Designing a minibinder against an Enterococcus LuxR-type protein

A tyrosine in a loop of the target, flanked by short helices, marked the site for this 64-residue minibinder. The target was an HTH LuxR-type domain-containing protein from Enterococcus, and its sequence here may represent just one domain. All structures and outcomes came from computer prediction, and none was measured.

Target sequence: MKTEFAGITSYFQNEVKKYRVDLVVNRKHYQKRGFTTLESARKYRNELEEKYKKTVQVNADDIVRTYLNSSSIRETAIHHDMSRQKVRKILITEGVYSTPQSVKINELLASGYTTQEVADKLSVTVGTVNNLAAYRKGEYDVGKK

Starting binder: SIEEKKKKILEKKEQYKPIKVIKMIVKKVKNDPKKLYEYLEDIGFKKSELEGLTVDEVVEVLLQ

Here is the predicted structure of the unmutated complex.
Amino acid sequence: MKTEFAGITSYFQNEVKKYRVDLVVNRKHYQKRGFTTLESARKYRNELEEKYKKTVQVNADDIVRTYLNSSSIRETAIHHDMSRQKVRKILITEGVYSTPQSVKINELLASGYTTQEVADKLSVTVGTVNNLAAYRKGEYDVGKK
Amino acid sequence: SIEEKKKKILEKKEQYKPIKVIKMIVKKVKNDPKKLYEYLEDIGFKKSELEGLTVDEVVEVLLQ
Repeated sequence: MKTEFAGITSYFQNEVKKYRVDLVVNRKHYQKRGFTTLESARKYRNELEEKYKKTVQVNADDIVRTYLNSSSIRETAIHHDMSRQKVRKILITEGVYSTPQSVKINELLASGYTTQEVADKLSVTVGTVNNLAAYRKGEYDVGKK
Repeated sequence: SIEEKKKKILEKKEQYKPIKVIKMIVKKVKNDPKKLYEYLEDIGFKKSELEGLTVDEVVEVLLQ
């Protein structure tokens, strides 16, 4: 969402200008039509985005608890309806999961190297670096699964 | 050899953070080999690194 009009289009119904909201968030499609003002369409869009922000703002304590109880990334991901990659990143961020590779990646990122520089130094892809990079606290996966 | 494999597992374990969590989980799943090996795979141990050791030997090295 780059602009205040993102996901909002106008149309005419019986010569009256109306607005519709059409968003794809977390791979789900949300549509609502018939807004008579741009402001009401924006309010609905913002409420929808806030709802998803709250849903995506993960209770890390619950994720950690599930992981420590199950000892399984797979079971934790299923329980919370999340990808294994997101679960790994959350658990890395919370300090209860690592691999030797994730430790190296996060030490280099903490030293100030960019993701590309880390990828080059370790001879891995940028995708690998991103998959194992810790989140900043309080930024659990805004816009990512 | 078995002793070389044990040494490599011990060296690899020292690359993790925190090792305390690994020991806690290993103690929890030591009597369930399926869960133990799934966990070890999750944290990046390869099957070839563990091949040839008994479950008890793997647990012993990890809990050192």

The binder's first helix and the following loop lay along target residues Ser98 to Glu107. Its second helix met Tyr67 to Asn69 and Val96, while its third met Ser72 to Arg74 and the loop tyrosine, Tyr97. Each candidate carried one edit to the binder and was compared with the template, meaning the best design up to that point.

Candidate 1. D42I replaced Asp42 in the binder's third helix, which lay against target Ile73 and hydrogen-bonded to its backbone, while its own backbone bonded to target Tyr97. Predicted binding was greatly reduced, and no reliable binding arrangement emerged. Isoleucine has no polar side-chain atoms, so losing the bond to Ile73 was a likely cause.

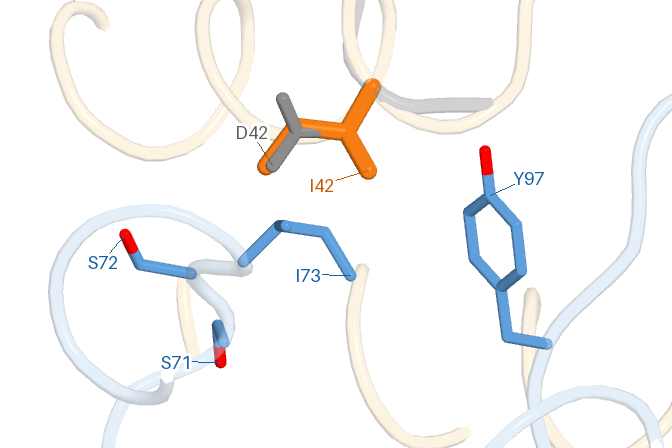
D42I is shown near target Ser71, Ser72, Ile73 and Tyr97, with the old side chain gray, the new one orange and target residues blue. Dashes in these pictures mark polar contacts in a single prediction; the description keeps to bonds found in a majority of the models.

Candidate 2. V21A shortened Val21 in the binder's second helix, which rested on target Val96. The edit was predicted to be strongly deleterious. Alanine only grazed Val96, suggesting that valine's two methyl branches were needed to close this small hydrophobic contact.

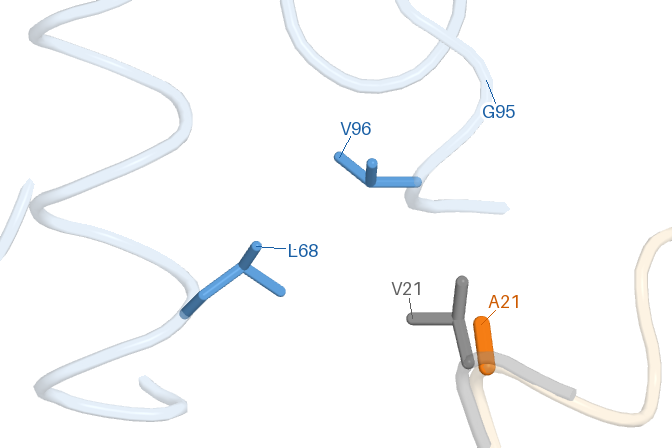
V21A is shown with target Leu68, Gly95 and Val96.

Candidate 3. G44A added a methyl group at Gly44, a residue in the loop after the binder's third helix that made only marginal contact with target Thr99. Predicted binding was improved, and this candidate became the template. Ala44 settled against Thr99, probably filling a small gap. Alanine also allows fewer backbone conformations than glycine, which may have steadied the loop.

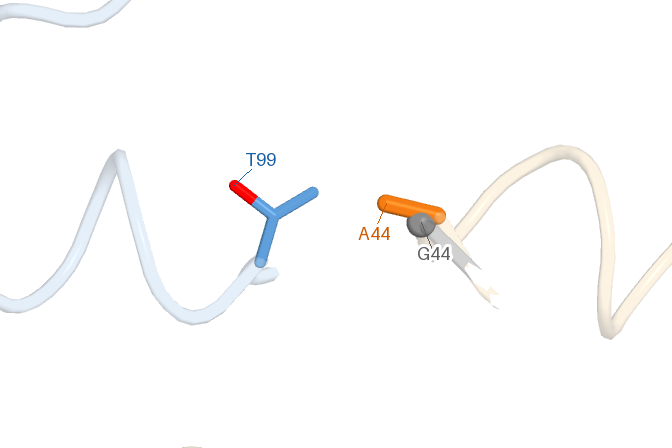
G44A is shown beside target Thr99.

Candidate 4. I43A trimmed Ile43, a third-helix residue of the binder that sat against target Tyr97. This was predicted to impair binding severely, and the complex could not be modelled with confidence. An aromatic ring offers a broad surface for hydrophobic packing, and a lone methyl group presumably covered too little of it.

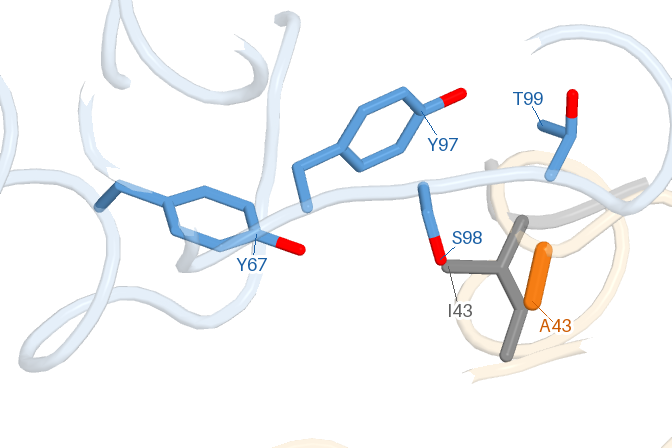
I43A is shown with target Tyr67, Tyr97, Ser98 and Thr99.

Candidate 5. I43Y put a tyrosine in place of the same isoleucine, the binder's contact with target Tyr97. Predicted binding was again sharply reduced, with no dependable placement of the binder. A rigid ring with a polar tip may have been too large for the space. Together with the alanine result, this suggested a limited range of acceptable sizes.

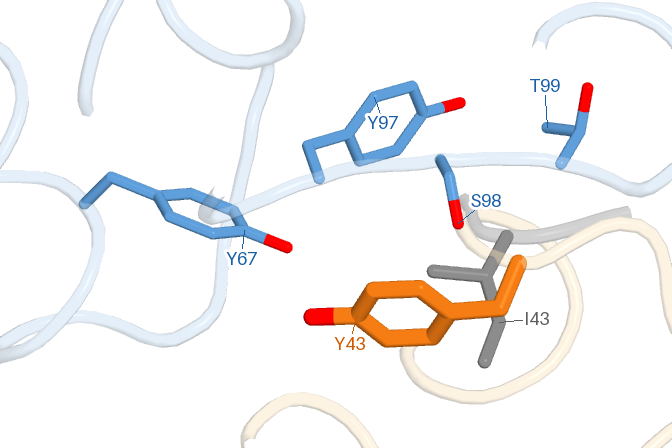
I43Y is shown near target Tyr67, Tyr97, Ser98 and Thr99.

Candidate 6. V21Y enlarged binder Val21, the partner of target Val96. The edit was predicted to be highly deleterious. The new tyrosine still touched Val96, reached target Val64 and Leu68, and hydrogen-bonded to target Asp61. Elsewhere, however, binder Lys28 lost its bond to the backbone of target Asn69, and binder Glu38 lost its salt bridge with target Arg74. Making room for the ring probably disturbed the wider fit, which showed why new contacts had to be weighed against the whole interface.

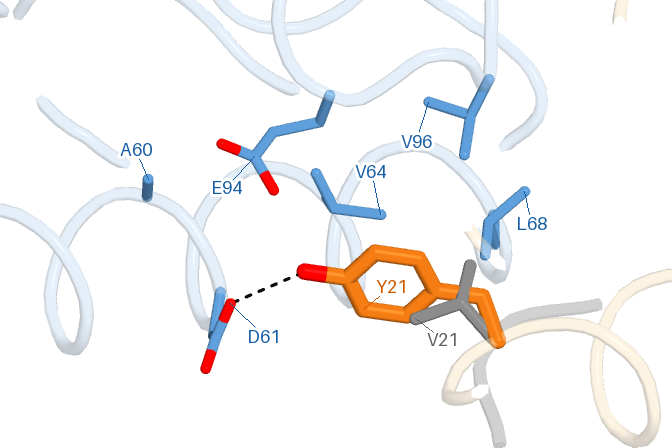
V21Y is shown among target Ala60, Asp61, Val64, Leu68, Glu94 and Val96.

Candidate 7. Y16E exchanged Tyr16, in the loop after the binder's first helix, for glutamate. The tyrosine had lain across target Ser98, Thr99 and Pro100. Predicted binding was reduced by a wide margin, and the binder's position became uncertain. Aromatic rings pack well against proline and flat stretches of backbone, and a flexible, charged side chain probably could not supply that surface.

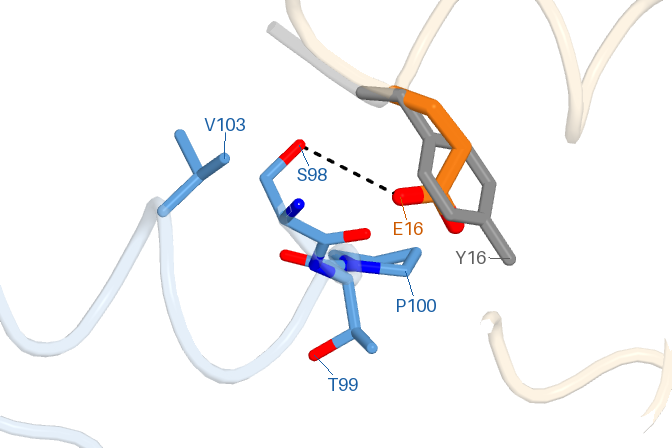
Y16E is shown with target Ser98, Thr99, Pro100 and Val103.

Candidate 8. K17W changed the next residue in that binder loop. Lys17 touched target Val103, formed a salt bridge with target Glu107 and used its backbone to hydrogen-bond to target Ser98. The edit was predicted to impair binding greatly, leaving no trustworthy model of the complex. Tryptophan could not pair with the charge on Glu107, and its bulk may also have crowded the loop.

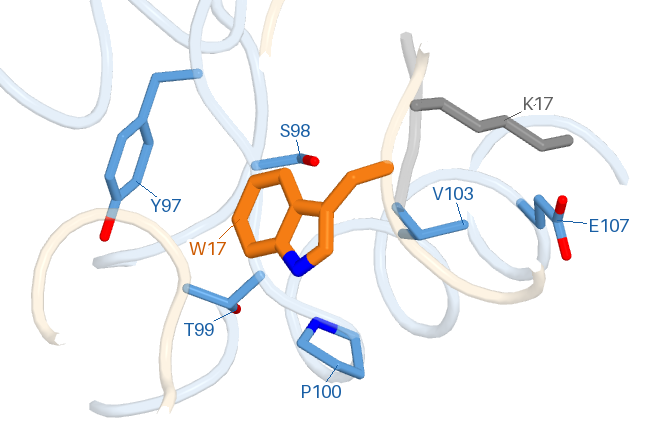
K17W is shown near target Tyr97 to Pro100, Val103 and Glu107.

Candidate 9. D42L placed leucine at binder Asp42, which bonded to the backbone of target Ile73 and, through its own backbone, to target Tyr97. The predicted effect was strongly deleterious, and no convincing arrangement was found. Leucine resembles aspartate in shape and suits a helix better than isoleucine does. That both fared so poorly pointed to aspartate's polar group as the missing feature.

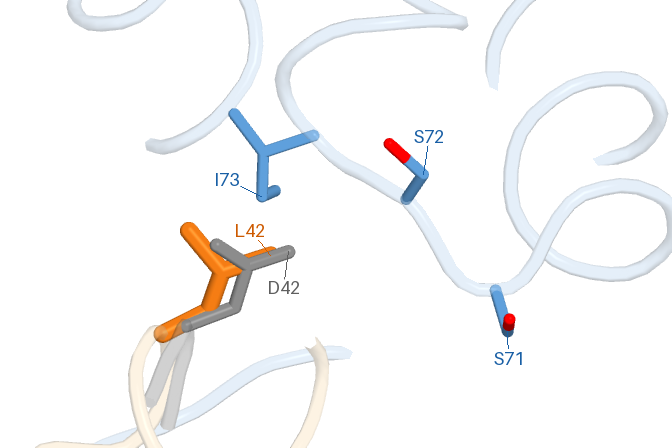
D42L is shown with target Ser71, Ser72 and Ile73.

Candidate 10. E38R reversed the charge of Glu38 in the binder's third helix, which formed a salt bridge with target Arg74. Predicted binding was essentially unchanged, and the template kept its glutamate. Arg38 paired with target Glu75 instead. Because the target presented opposite charges side by side, one salt bridge apparently substituted for the other.

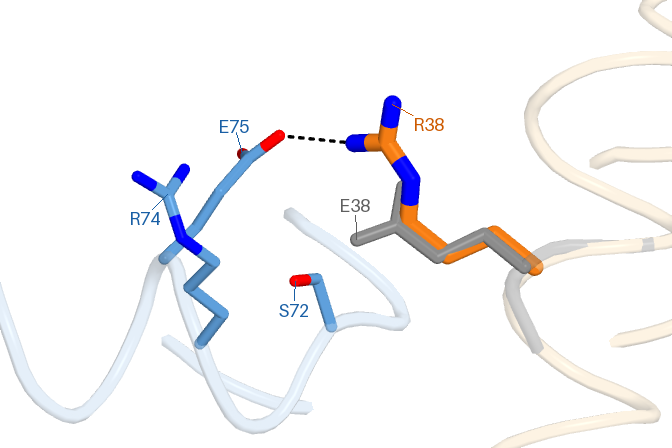
E38R is shown beside target Ser72, Arg74 and Glu75.

Candidate 11. Y39F removed the hydroxyl from Tyr39 in the binder's third helix, a residue that only brushed target Tyr67 and Ser71. The edit was predicted to be beneficial and joined G44A in the template. Phe39 touched the same two residues just as lightly, so the contacts did not explain the gain. One possibility was that the hydroxyl had been partly buried without a good bonding partner.

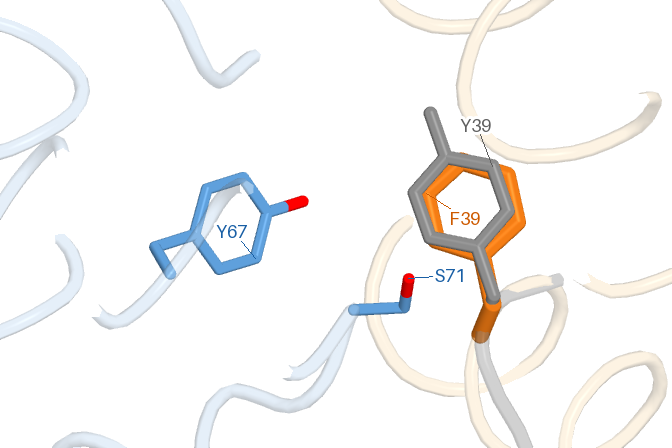
Y39F is shown with target Tyr67 and Ser71.

Candidate 12. Q15R introduced arginine at Gln15 in the binder's first helix, where glutamine leaned on target Pro100. Predicted binding was substantially reduced. Arg15 held no consistent contact with the target, and the binder shifted. Its Lys17 left target Val103, its Glu38 lost a hydrogen bond to target Ser72, and its Asp42 lost the bond to the backbone of target Ile73. The longer, charged side chain may have sat poorly by the proline, though why the effect spread so far was unclear.

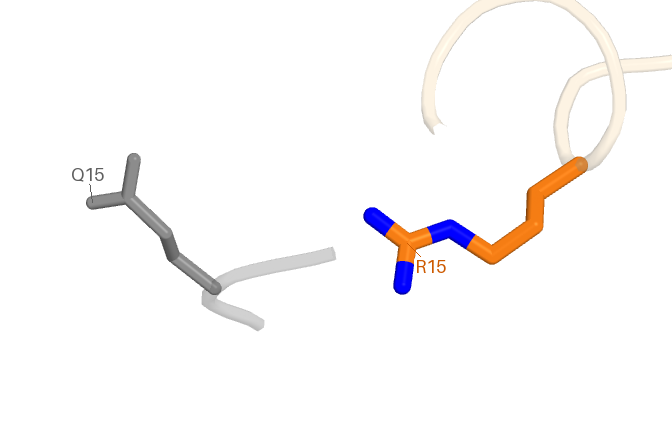
Q15R is shown in close-up on the binder.

Candidate 13. I43L swapped binder Ile43, which rested on target Tyr97, for its isomer leucine. The edit was predicted to be neutral, so the template retained isoleucine. Leu43 packed against Tyr97 too. Set beside the alanine and tyrosine results, this suggested that a medium-sized aliphatic side chain mattered more than its exact branching.

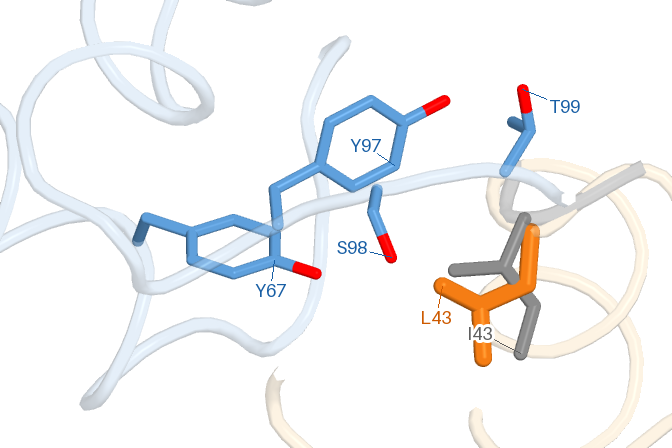
I43L is shown with target Tyr67, Tyr97, Ser98 and Thr99.

Candidate 14. K28I replaced Lys28 in the binder's second helix, which hydrogen-bonded to the backbones of target Leu68 and Asn69. This was predicted to impair binding markedly. Ile28 made no lasting contact with the target. Backbone carbonyls near the end of a helix often welcome a positively charged donor, and isoleucine probably lacked both the reach and the chemistry to serve them.

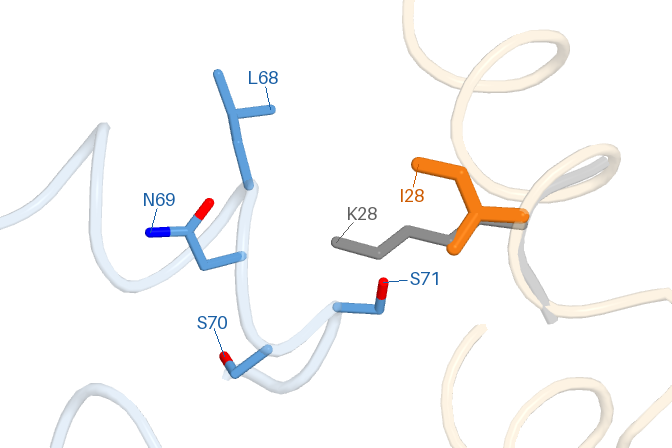
K28I is shown near target Leu68, Asn69, Ser70 and Ser71.

Candidate 15. K17P put proline at binder Lys17, whose partners on the target were Ser98, Val103 and Glu107. Predicted binding was heavily reduced. Pro17 kept the backbone bond to Ser98 and the contact with Val103, but the salt bridge disappeared and binder Gln15 slipped off target Pro100. Both proline and tryptophan had removed the positive charge, making it a likely requirement, although proline may also have strained the loop.

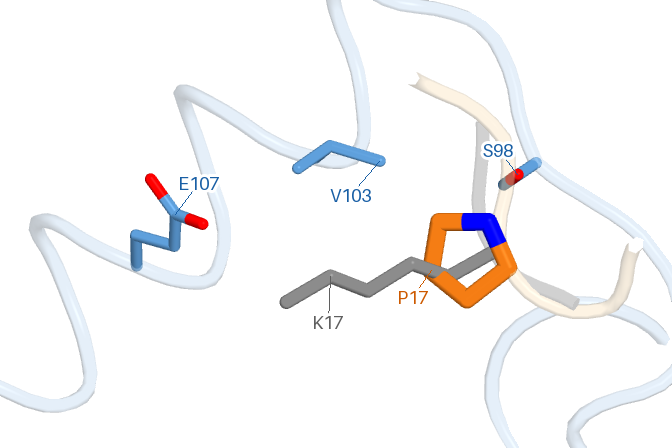
K17P is shown with target Ser98, Val103 and Glu107.

Candidate 16. E38S shortened binder Glu38, which hydrogen-bonded to target Ser72 and paired with target Arg74 while lying near the like charge of target Glu75. The edit was predicted to be very deleterious. Ser38 found no stable partner on the target, so relieving any repulsion from Glu75 evidently did not make up for the lost bonds. Since arginine had been tolerated, the position seemed to need a long, charged side chain of either sign.

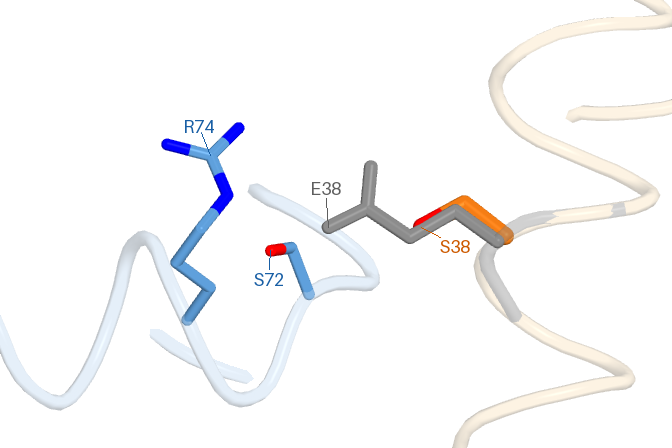
E38S is shown beside target Ser72 and Arg74.

The best design overall was candidate 11, carrying G44A and Y39F, and its predicted binding was greatly improved over the start. Its confidently modelled interface kept the original hydrogen bonds and salt bridges, with Ala44 now against target Thr99 and binder Pro18 against target Gly95.

Final binder: SIEEKKKKILEKKEQYKPIKVIKMIVKKVKNDPKKLYEFLEDIAFKKSELEGLTVDEVVEVLLQ

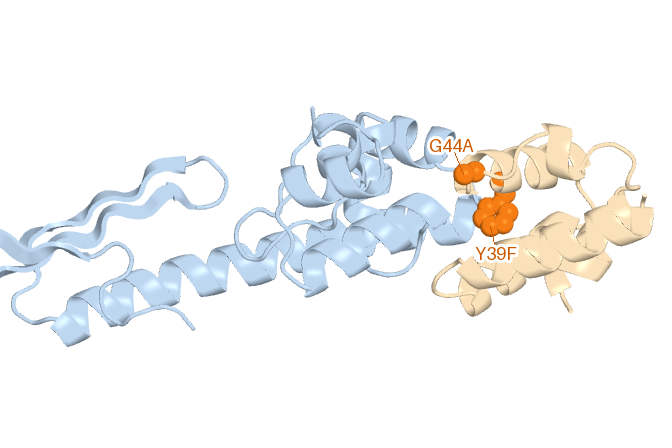
The whole final complex is shown with the target pale blue, the binder pale orange and the side chains that differ from the start as orange spheres.

For packing against this target, the predictions favored closely fitted binder side chains: valine at 21 against Val96, isoleucine or leucine at 43 against Tyr97, and tyrosine at 16 across Ser98 to Pro100. They also favored glutamine over arginine at 15, alanine over glycine at 44, and phenylalanine over tyrosine at 39. Binder Lys12 and Ile25 touched target Pro100 and Tyr67, respectively, but were never varied.

For polar contacts, the predictions favored aspartate at 42 and lysine at 28 to bond with the target's backbone, lysine at 17 to meet Glu107, and glutamate or arginine at 38 to pair with Arg74 or Glu75. They argued against nonpolar replacements at 17, 28 and 42, a short neutral side chain at 38, glutamate at 16, and either alanine or a bulky ring at 21 and 43.